Student: A phenylalanine in a loop of the target, endoribonuclease YbeY from the Microgenomates group, lies against this nanobody's framework.

The target is: MLKLFINTESRYPVTRSLISTAIENTLEERKMKGDIEVSVSIVGDRKMRELNKKYRNIDDTTDVLSFPLEDPSDARPFVDAPDNVMRLGDIVVSYPQAIEEATEENKLVDQKINELVEHGLLHLLGYHHD

The starting nanobody is: QVQLQESGGGLVQPGGSLRLSCAASGSDAFIISMGWYRQPPGKQREWVATITVMNYIRYADSVKGRFAISRDNAKNTVYLQMNDLKPEDTAVYYCNARARGSKSWGQGTQVTVSS

Backbone model:
């Protein structure tokens, strides 16, 4: 089961059901099973630039970032939470960048946000786009 | 590698409160999330709470409403405020931090809730 947490502001309207469907479809296509949690944050360019500088050392905004909670190189000996929930991590989308890209591509902003969320989700899962 | 130091454990009566602290130090690793786990006597370690870089906060059902996790942005420190403590909260409490390329654990701090 998917537990989706969305953090946004009133000036950045999104449609939860569309984001949830996009995530569920991507998880289903990748044959992910079980209870899965993911967080989606919709931010402005100032916050995105801050995150991008801090985590990628790039002093510029971007359209999507993802922060995975699982690291395959982790050799930790302790057992994780016993509730058997797969917590994938955070997906962060810039609303201004989504508007700009949607305009350039003649798409609805909701459609572009879903594409960016899917892209961020694939990065959380360890996949790369060609 | 991030180094973690817990503090604030101790002996407290049922209904009491404690505040645990976990200071992260060491290399320049960027921290994606910090959290708390606990290991009760004779039991497996269990998750207690997590706070992510985006301030996404989750609690285990057994502590929801009684415990509060928070983070000091300036000090790379996470806190666990534990209120209305019960004997079943007795455990060694471990801090963890997830950073790019690593997961680190502290040594633990003992919390004992007893009359």
């Amino acid at each position: 089961m998917l537990k989706l947490f969305i953090n946004t502001e009133s000036r950045y309207p999104v449609t939860r059901s569309l984001i949830s469907t996009a995530i569920e479809n991507t998880l289903e296509e990748r044959k992910m099973k079980g209870d899965i949690e993911v967080s989606v944050s919709i931010v402005g360019d100032r916050k995105m630039r801050e995150l991008n500088k801090k985590y990628r050392n790039i002093d510029d905004t971007t359209d999507v970032l993802s922060f995975p909670l699982e690291d395959p190189s982790d050799a930790r000996p302790f057992v994780d939470a016993p509730d058997n929930v797969m917590r994938l991590g955070d997906i962060v989308v810039s609303y201004p960048q989504a508007i700009e890209e949607a305009t350039e591509e003649n798409k609805l902003v909701d459609q572009k946000i879903n594409e960016l969320v899917e892209h961020g989700l694939l990065h959380l899962l360890g996949y790369h786009h060609d | 590698q991030v180094q973690l130091q817990e503090s604030g454990g101790g002996l407290v009566q049922p209904g009491g409160s404690l505040r645990l602290s976990c200071a992260a130090s060491g290399s320049d690793a960027f921290i994606i999330s910090m959290g708390w786990y606990r290991q009760p006597p004779g039991k497996q370690r269990e998750w207690v709470a997590t706070i992510t870089v985006m301030n996404y906060i989750r609690y285990a059902d057994s502590v929801k409403g009684r415990f509060a996790i928070s983070r000091d942005n300036a000090k790379n420190t996470v806190y666990l405020q534990m209120n209305d403590l019960k004997p079943e909260d007795t455990a060694v409490y471990y801090c963890n931090a997830r950073a790019r390329g690593s997961k680190s654990w502290g040594q633990g701090t003992q919390v004992t809730v007893s009359s």

How should I read the mutants?

Tutor: Every structure and every change in binding here is computed, not measured. Numbering runs sequentially along each chain, without an antibody scheme.

Student: What about nanobody Met34 to Thr with Tyr56 to Arg? Met34 in CDR1 has no steady contact, while Tyr56 in CDR2 touches target Phe5 and Ser39 and hydrogen-bonds to Glu37.

Tutor: Computed binding goes up, and this becomes the working design. Arg56 stays against target Phe5 and forms a salt bridge with Glu37, replacing one from nanobody Arg58. That pairing may help, though Thr34, still without a partner, could contribute indirectly.

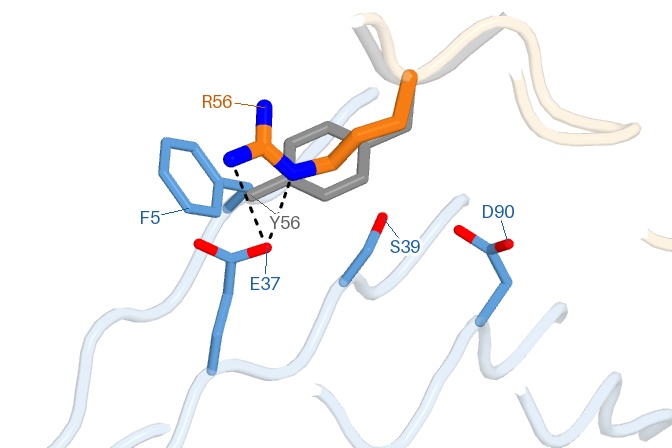
Tyr56 to Arg, with the old side chain gray, the new one orange, and target Phe5, Glu37, Ser39 and Asp90 blue. Each close-up shows one of several predicted models, with close polar atoms joined by dashes; only those that persist from model to model count as bonds in the text.

Student: And Ile32 to Phe with Arg100 to Phe? Ile32 in CDR1 rests on target Tyr55, Phe67 and Pro68, and Arg100 in CDR3 also meets Tyr55.

Tutor: This mutant is far less likely to bind, by the model, and cannot be placed reliably. Two added rings might crowd target Tyr55, but neither can be blamed alone.

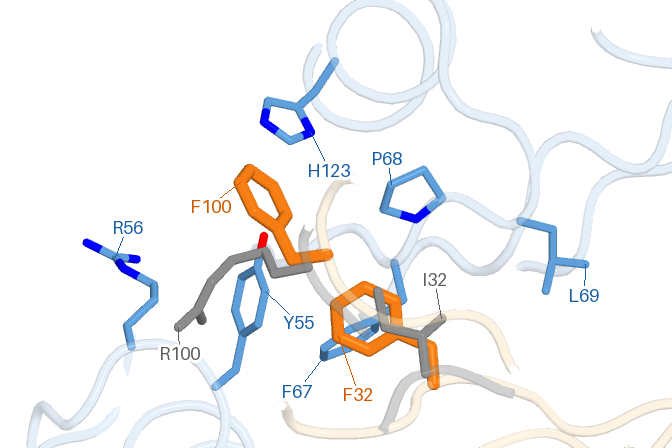
Ile32 to Phe and Arg100 to Phe, near target Tyr55, Phe67 and Pro68.

Student: Suppose Ile32 to Phe comes with Phe30 to Asp. Phe30, also in CDR1, lies against target Lys54, Tyr55 and Phe67.

Tutor: The pair comes out behind in the prediction. Phe32 keeps the isoleucine's partners, but Asp30 only grazes target Tyr55, which suggests lost packing at position 30.

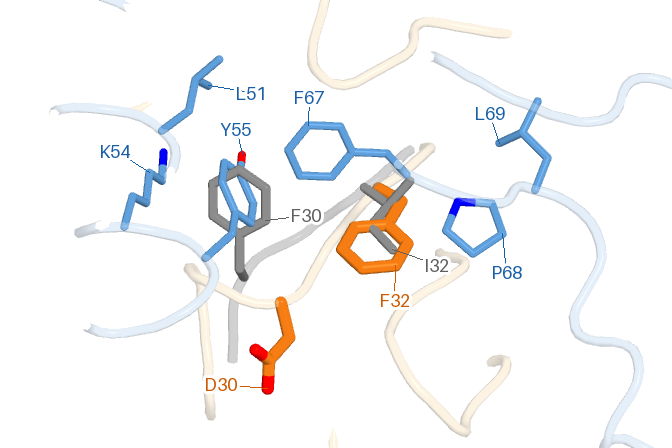
Ile32 to Phe and Phe30 to Asp, near target Lys54, Tyr55, Phe67 and Pro68.

Student: What does Phe30 to Asp do alone, on that same patch?

Tutor: Computed binding goes down sharply, leaving no dependable bound arrangement. A small, charged side chain probably cannot cover the target's aromatic rings. Why Phe32 softens the loss is unclear.

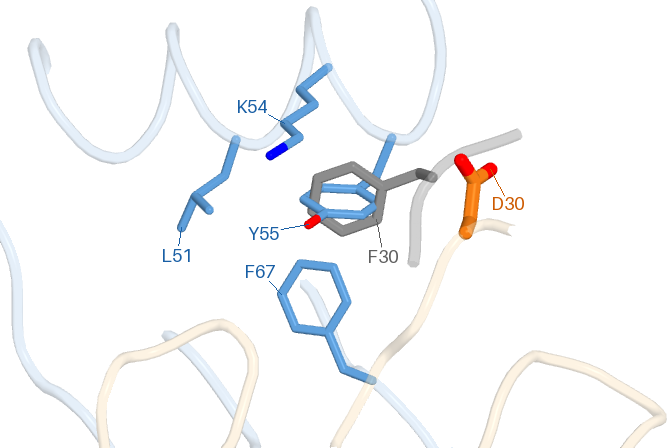
Phe30 to Asp, near target Leu51, Lys54, Tyr55 and Phe67.

Student: How about Arg100 to Gln, where the arginine leans on target Tyr55?

Tutor: It is expected to hurt. Gln100 hardly reaches that helix residue, so reduced packing is a plausible cause.

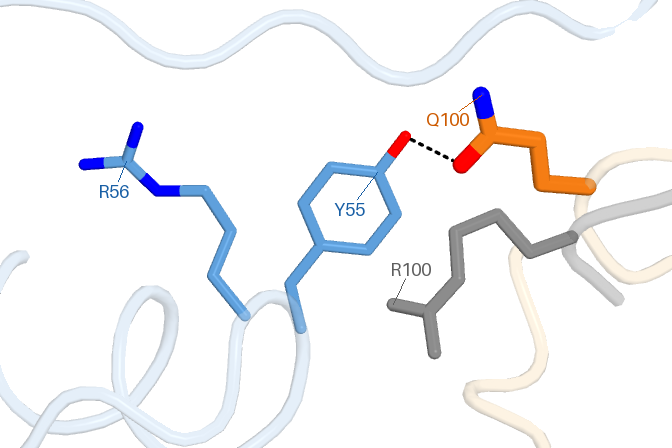
Arg100 to Gln, beside target Tyr55 and Arg56.

Student: And Arg98 to Asn in CDR3? The arginine lies on target Leu69, hydrogen-bonds to its backbone and forms a salt bridge with Asp74.

Tutor: The mutant is predicted to bind much more weakly, and its placement is uncertain. Asparagine is neutral and probably too short to hold that target loop at both points.

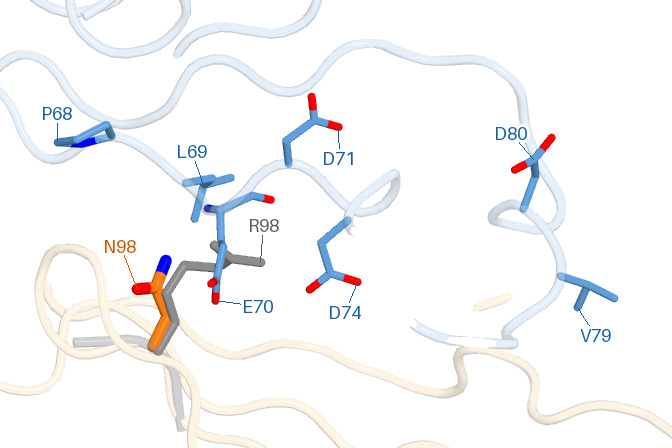
Arg98 to Asn, near target Leu69, Glu70 and Asp74.

Student: Thr52 in CDR2 touches target Leu69 and hydrogen-bonds to Asp90. What follows from Thr52 to Arg?

Tutor: It is predicted to bind more tightly and is carried forward. Arg52 still touches target Leu69, forms salt bridges with Glu37 and Asp90, and hydrogen-bonds to the Gly89 backbone. A long, positive side chain seems to suit these acidic strands.

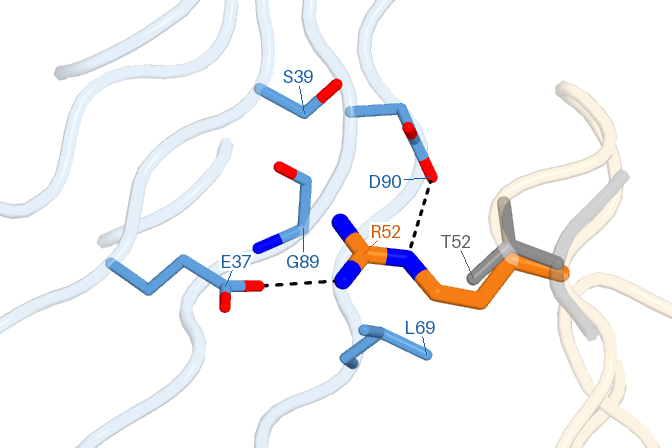
Thr52 to Arg, near target Glu37, Leu69, Gly89 and Asp90.

Student: Then Arg52 to His, at those acids, with Met54 to Tyr? Met54 in CDR2 nestles against target Leu51, Asp90 and Val92.

Tutor: This comes out far behind in the prediction, with no trustworthy complex. Histidine is shorter and mostly neutral, and tyrosine may be too bulky. Either could be responsible.

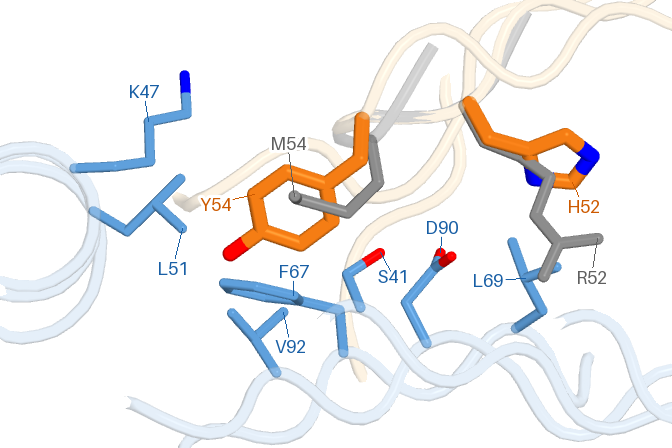
Arg52 to His and Met54 to Tyr, laid onto the earlier design's pose near target Leu51, Asp90 and Val92.

Student: What about Ser33 to Ala in CDR1? The serine just brushes target Leu69.

Tutor: It is expected to help, and joins the working design. Ala33 settles against target Phe78, the loop phenylalanine, as does nanobody Thr50. Removing the hydroxyl probably gives that ring a better nonpolar seat.

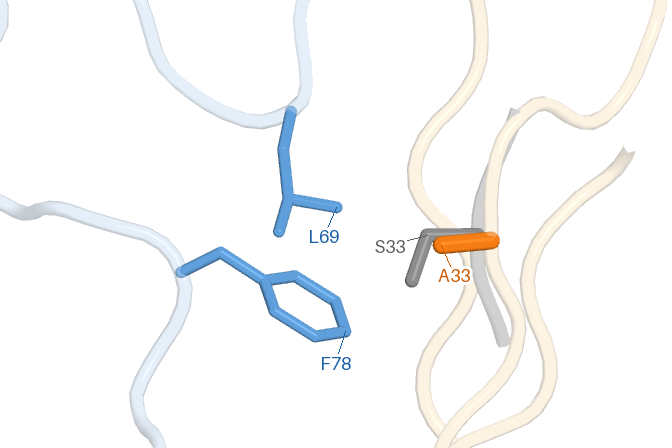
Ser33 to Ala, beside target Leu69 and Phe78.

Student: And Arg52 to Lys with Arg58 to Leu? Arg52 holds target Glu37, Gly89 and Asp90. Arg58, also in CDR2, pairs with target Asp80 and Asp83 but lies against positive Arg87.

Tutor: The mutant is more likely to bind, by the model, so both mutations stay. Lys52 keeps the salt bridge to target Asp90 and hydrogen-bonds to Ser39, while Leu58 rests on Arg87. Nanobody Tyr37 now hydrogen-bonds to the backbone of target Phe78 and Asp80. Relief of charge repulsion may outweigh the lost salt bridges, but the two mutations' shares are unknown.

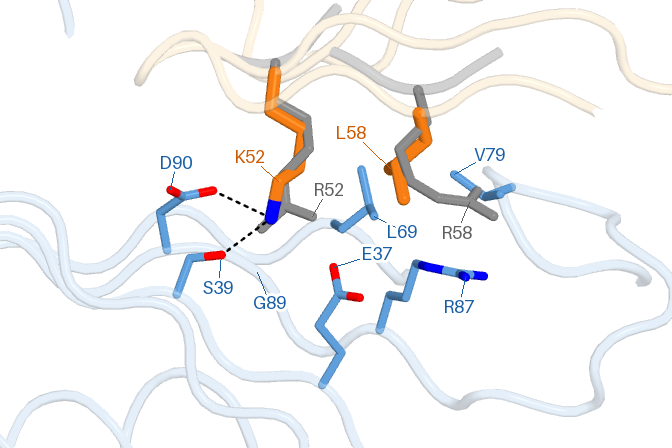
Arg52 to Lys and Arg58 to Leu, near target Glu37, Ser39, Arg87 and Asp90.

Student: Met54 now sits among target Ser41, Leu51, Asp90 and Val92. What does Met54 to Trp do?

Tutor: Computed binding goes down steeply, and no convincing pose emerges. The spot seems to accept a flexible chain better than a large ring, which also fits the mutant containing Tyr54.

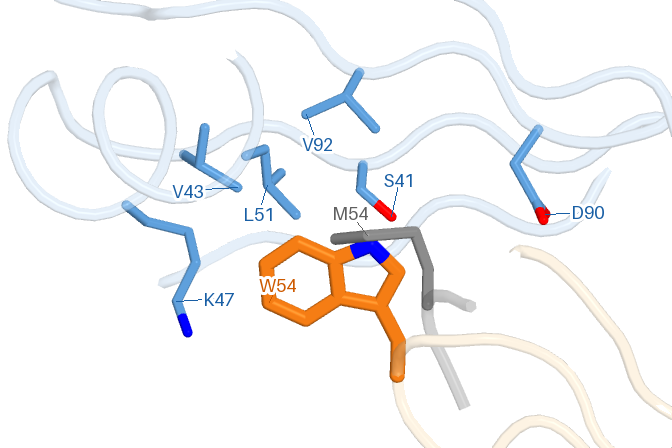
Met54 to Trp, near target Ser41, Leu51, Asp90 and Val92.

Student: And Arg100 to Leu? In the working design, the arginine touches target Tyr55 and hydrogen-bonds to its backbone.

Tutor: Predicted binding is about the same, so Arg100 stays. Leu100 lies against target Tyr55 and Pro68, perhaps making up for the hydrogen bond with nonpolar contact.

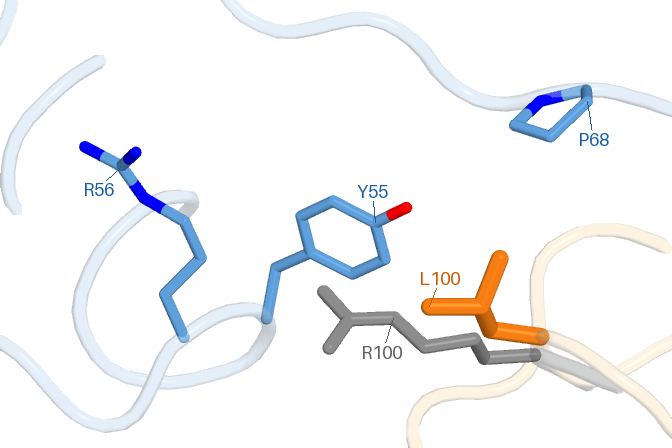
Arg100 to Leu, beside target Tyr55, Arg56 and Pro68.

Student: What about Arg100 to Gln at that same contact, with Gly101 to Asp? The glycine skims target Asp71.

Tutor: The pair comes out roughly level in the prediction and is not kept. Asp101 finds no lasting partner, while Gln100 this time packs against target Tyr55. That may explain the contrast with glutamine earlier, although both its neighbour and the working design differ.

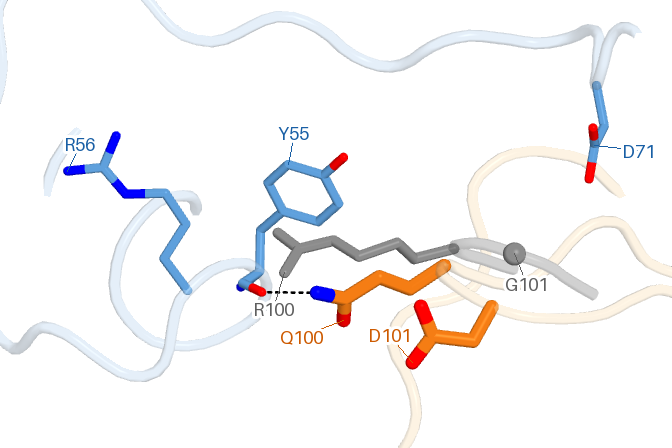
Arg100 to Gln and Gly101 to Asp, near target Tyr55, Arg56 and Asp71.

Student: And Ala33 to Ser with Ser102 to Gly? Ala33 supports target Phe78, and Ser102 in CDR3 lightly touches Asp71.

Tutor: They are expected to hurt badly. Ser33 loses target Phe78, nanobody Tyr37 loses its backbone hydrogen bonds, and Gly102 makes no stable contact. This fits the earlier preference for alanine, though glycine might also loosen CDR3.

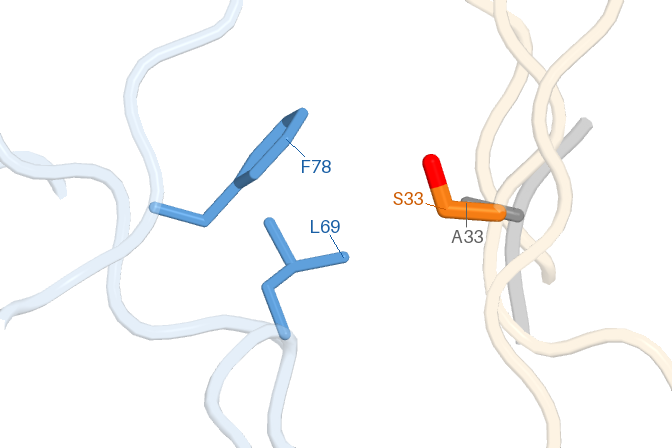
Ala33 to Ser, beside target Leu69 and Phe78.

Student: How about Leu58 to Asp, where the leucine rests on target Arg87?

Tutor: It is predicted to bind more weakly. Asp58 sits close to target Glu37 and Asp80, which probably repel it. With both kinds of charge nearby, a neutral residue seems the better fit.

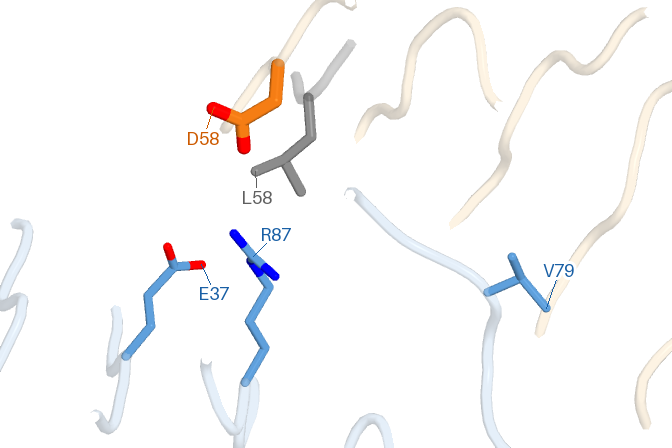
Leu58 to Asp, near target Glu37, Val79 and Arg87.

Student: Which design is best overall?

Tutor: The one carrying Ser33 to Ala, Met34 to Thr, Thr52 to Lys, Tyr56 to Arg and Arg58 to Leu. It comes out far ahead of the start in the prediction, with a confidently modelled interface.

Its sequence is: QVQLQESGGGLVQPGGSLRLSCAASGSDAFIIATGWYRQPPGKQREWVATIKVMNRILYADSVKGRFAISRDNAKNTVYLQMNDLKPEDTAVYYCNARARGSKSWGQGTQVTVSS

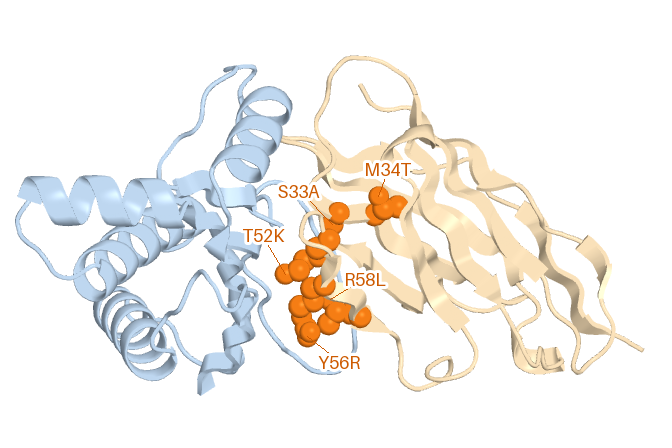
The whole final complex, with the target pale blue, the nanobody pale orange and side chains that differ from the start as orange spheres.

Student: So what does this target want from a binder?

Tutor: The predictions favor nonpolar cover for target Tyr55 and Phe67, supplied by nanobody Phe30 and Ile32, and a small, nonpolar Ala33 against target Phe78. They favor flexible Met54 against target Leu51 and Val92, and long, positive Arg98 spanning target Leu69 and Asp74. Positive side chains at nanobody positions 52 and 56 appear to suit target Asp90 and Glu37, with a neutral one at 58. Position 100 seems more tolerant, provided it still packs against target Tyr55.

In the nanobody, the predictions argue against aspartate at 30 or 58, large rings at 54 or at both 32 and 100, and a short, neutral replacement for Arg98.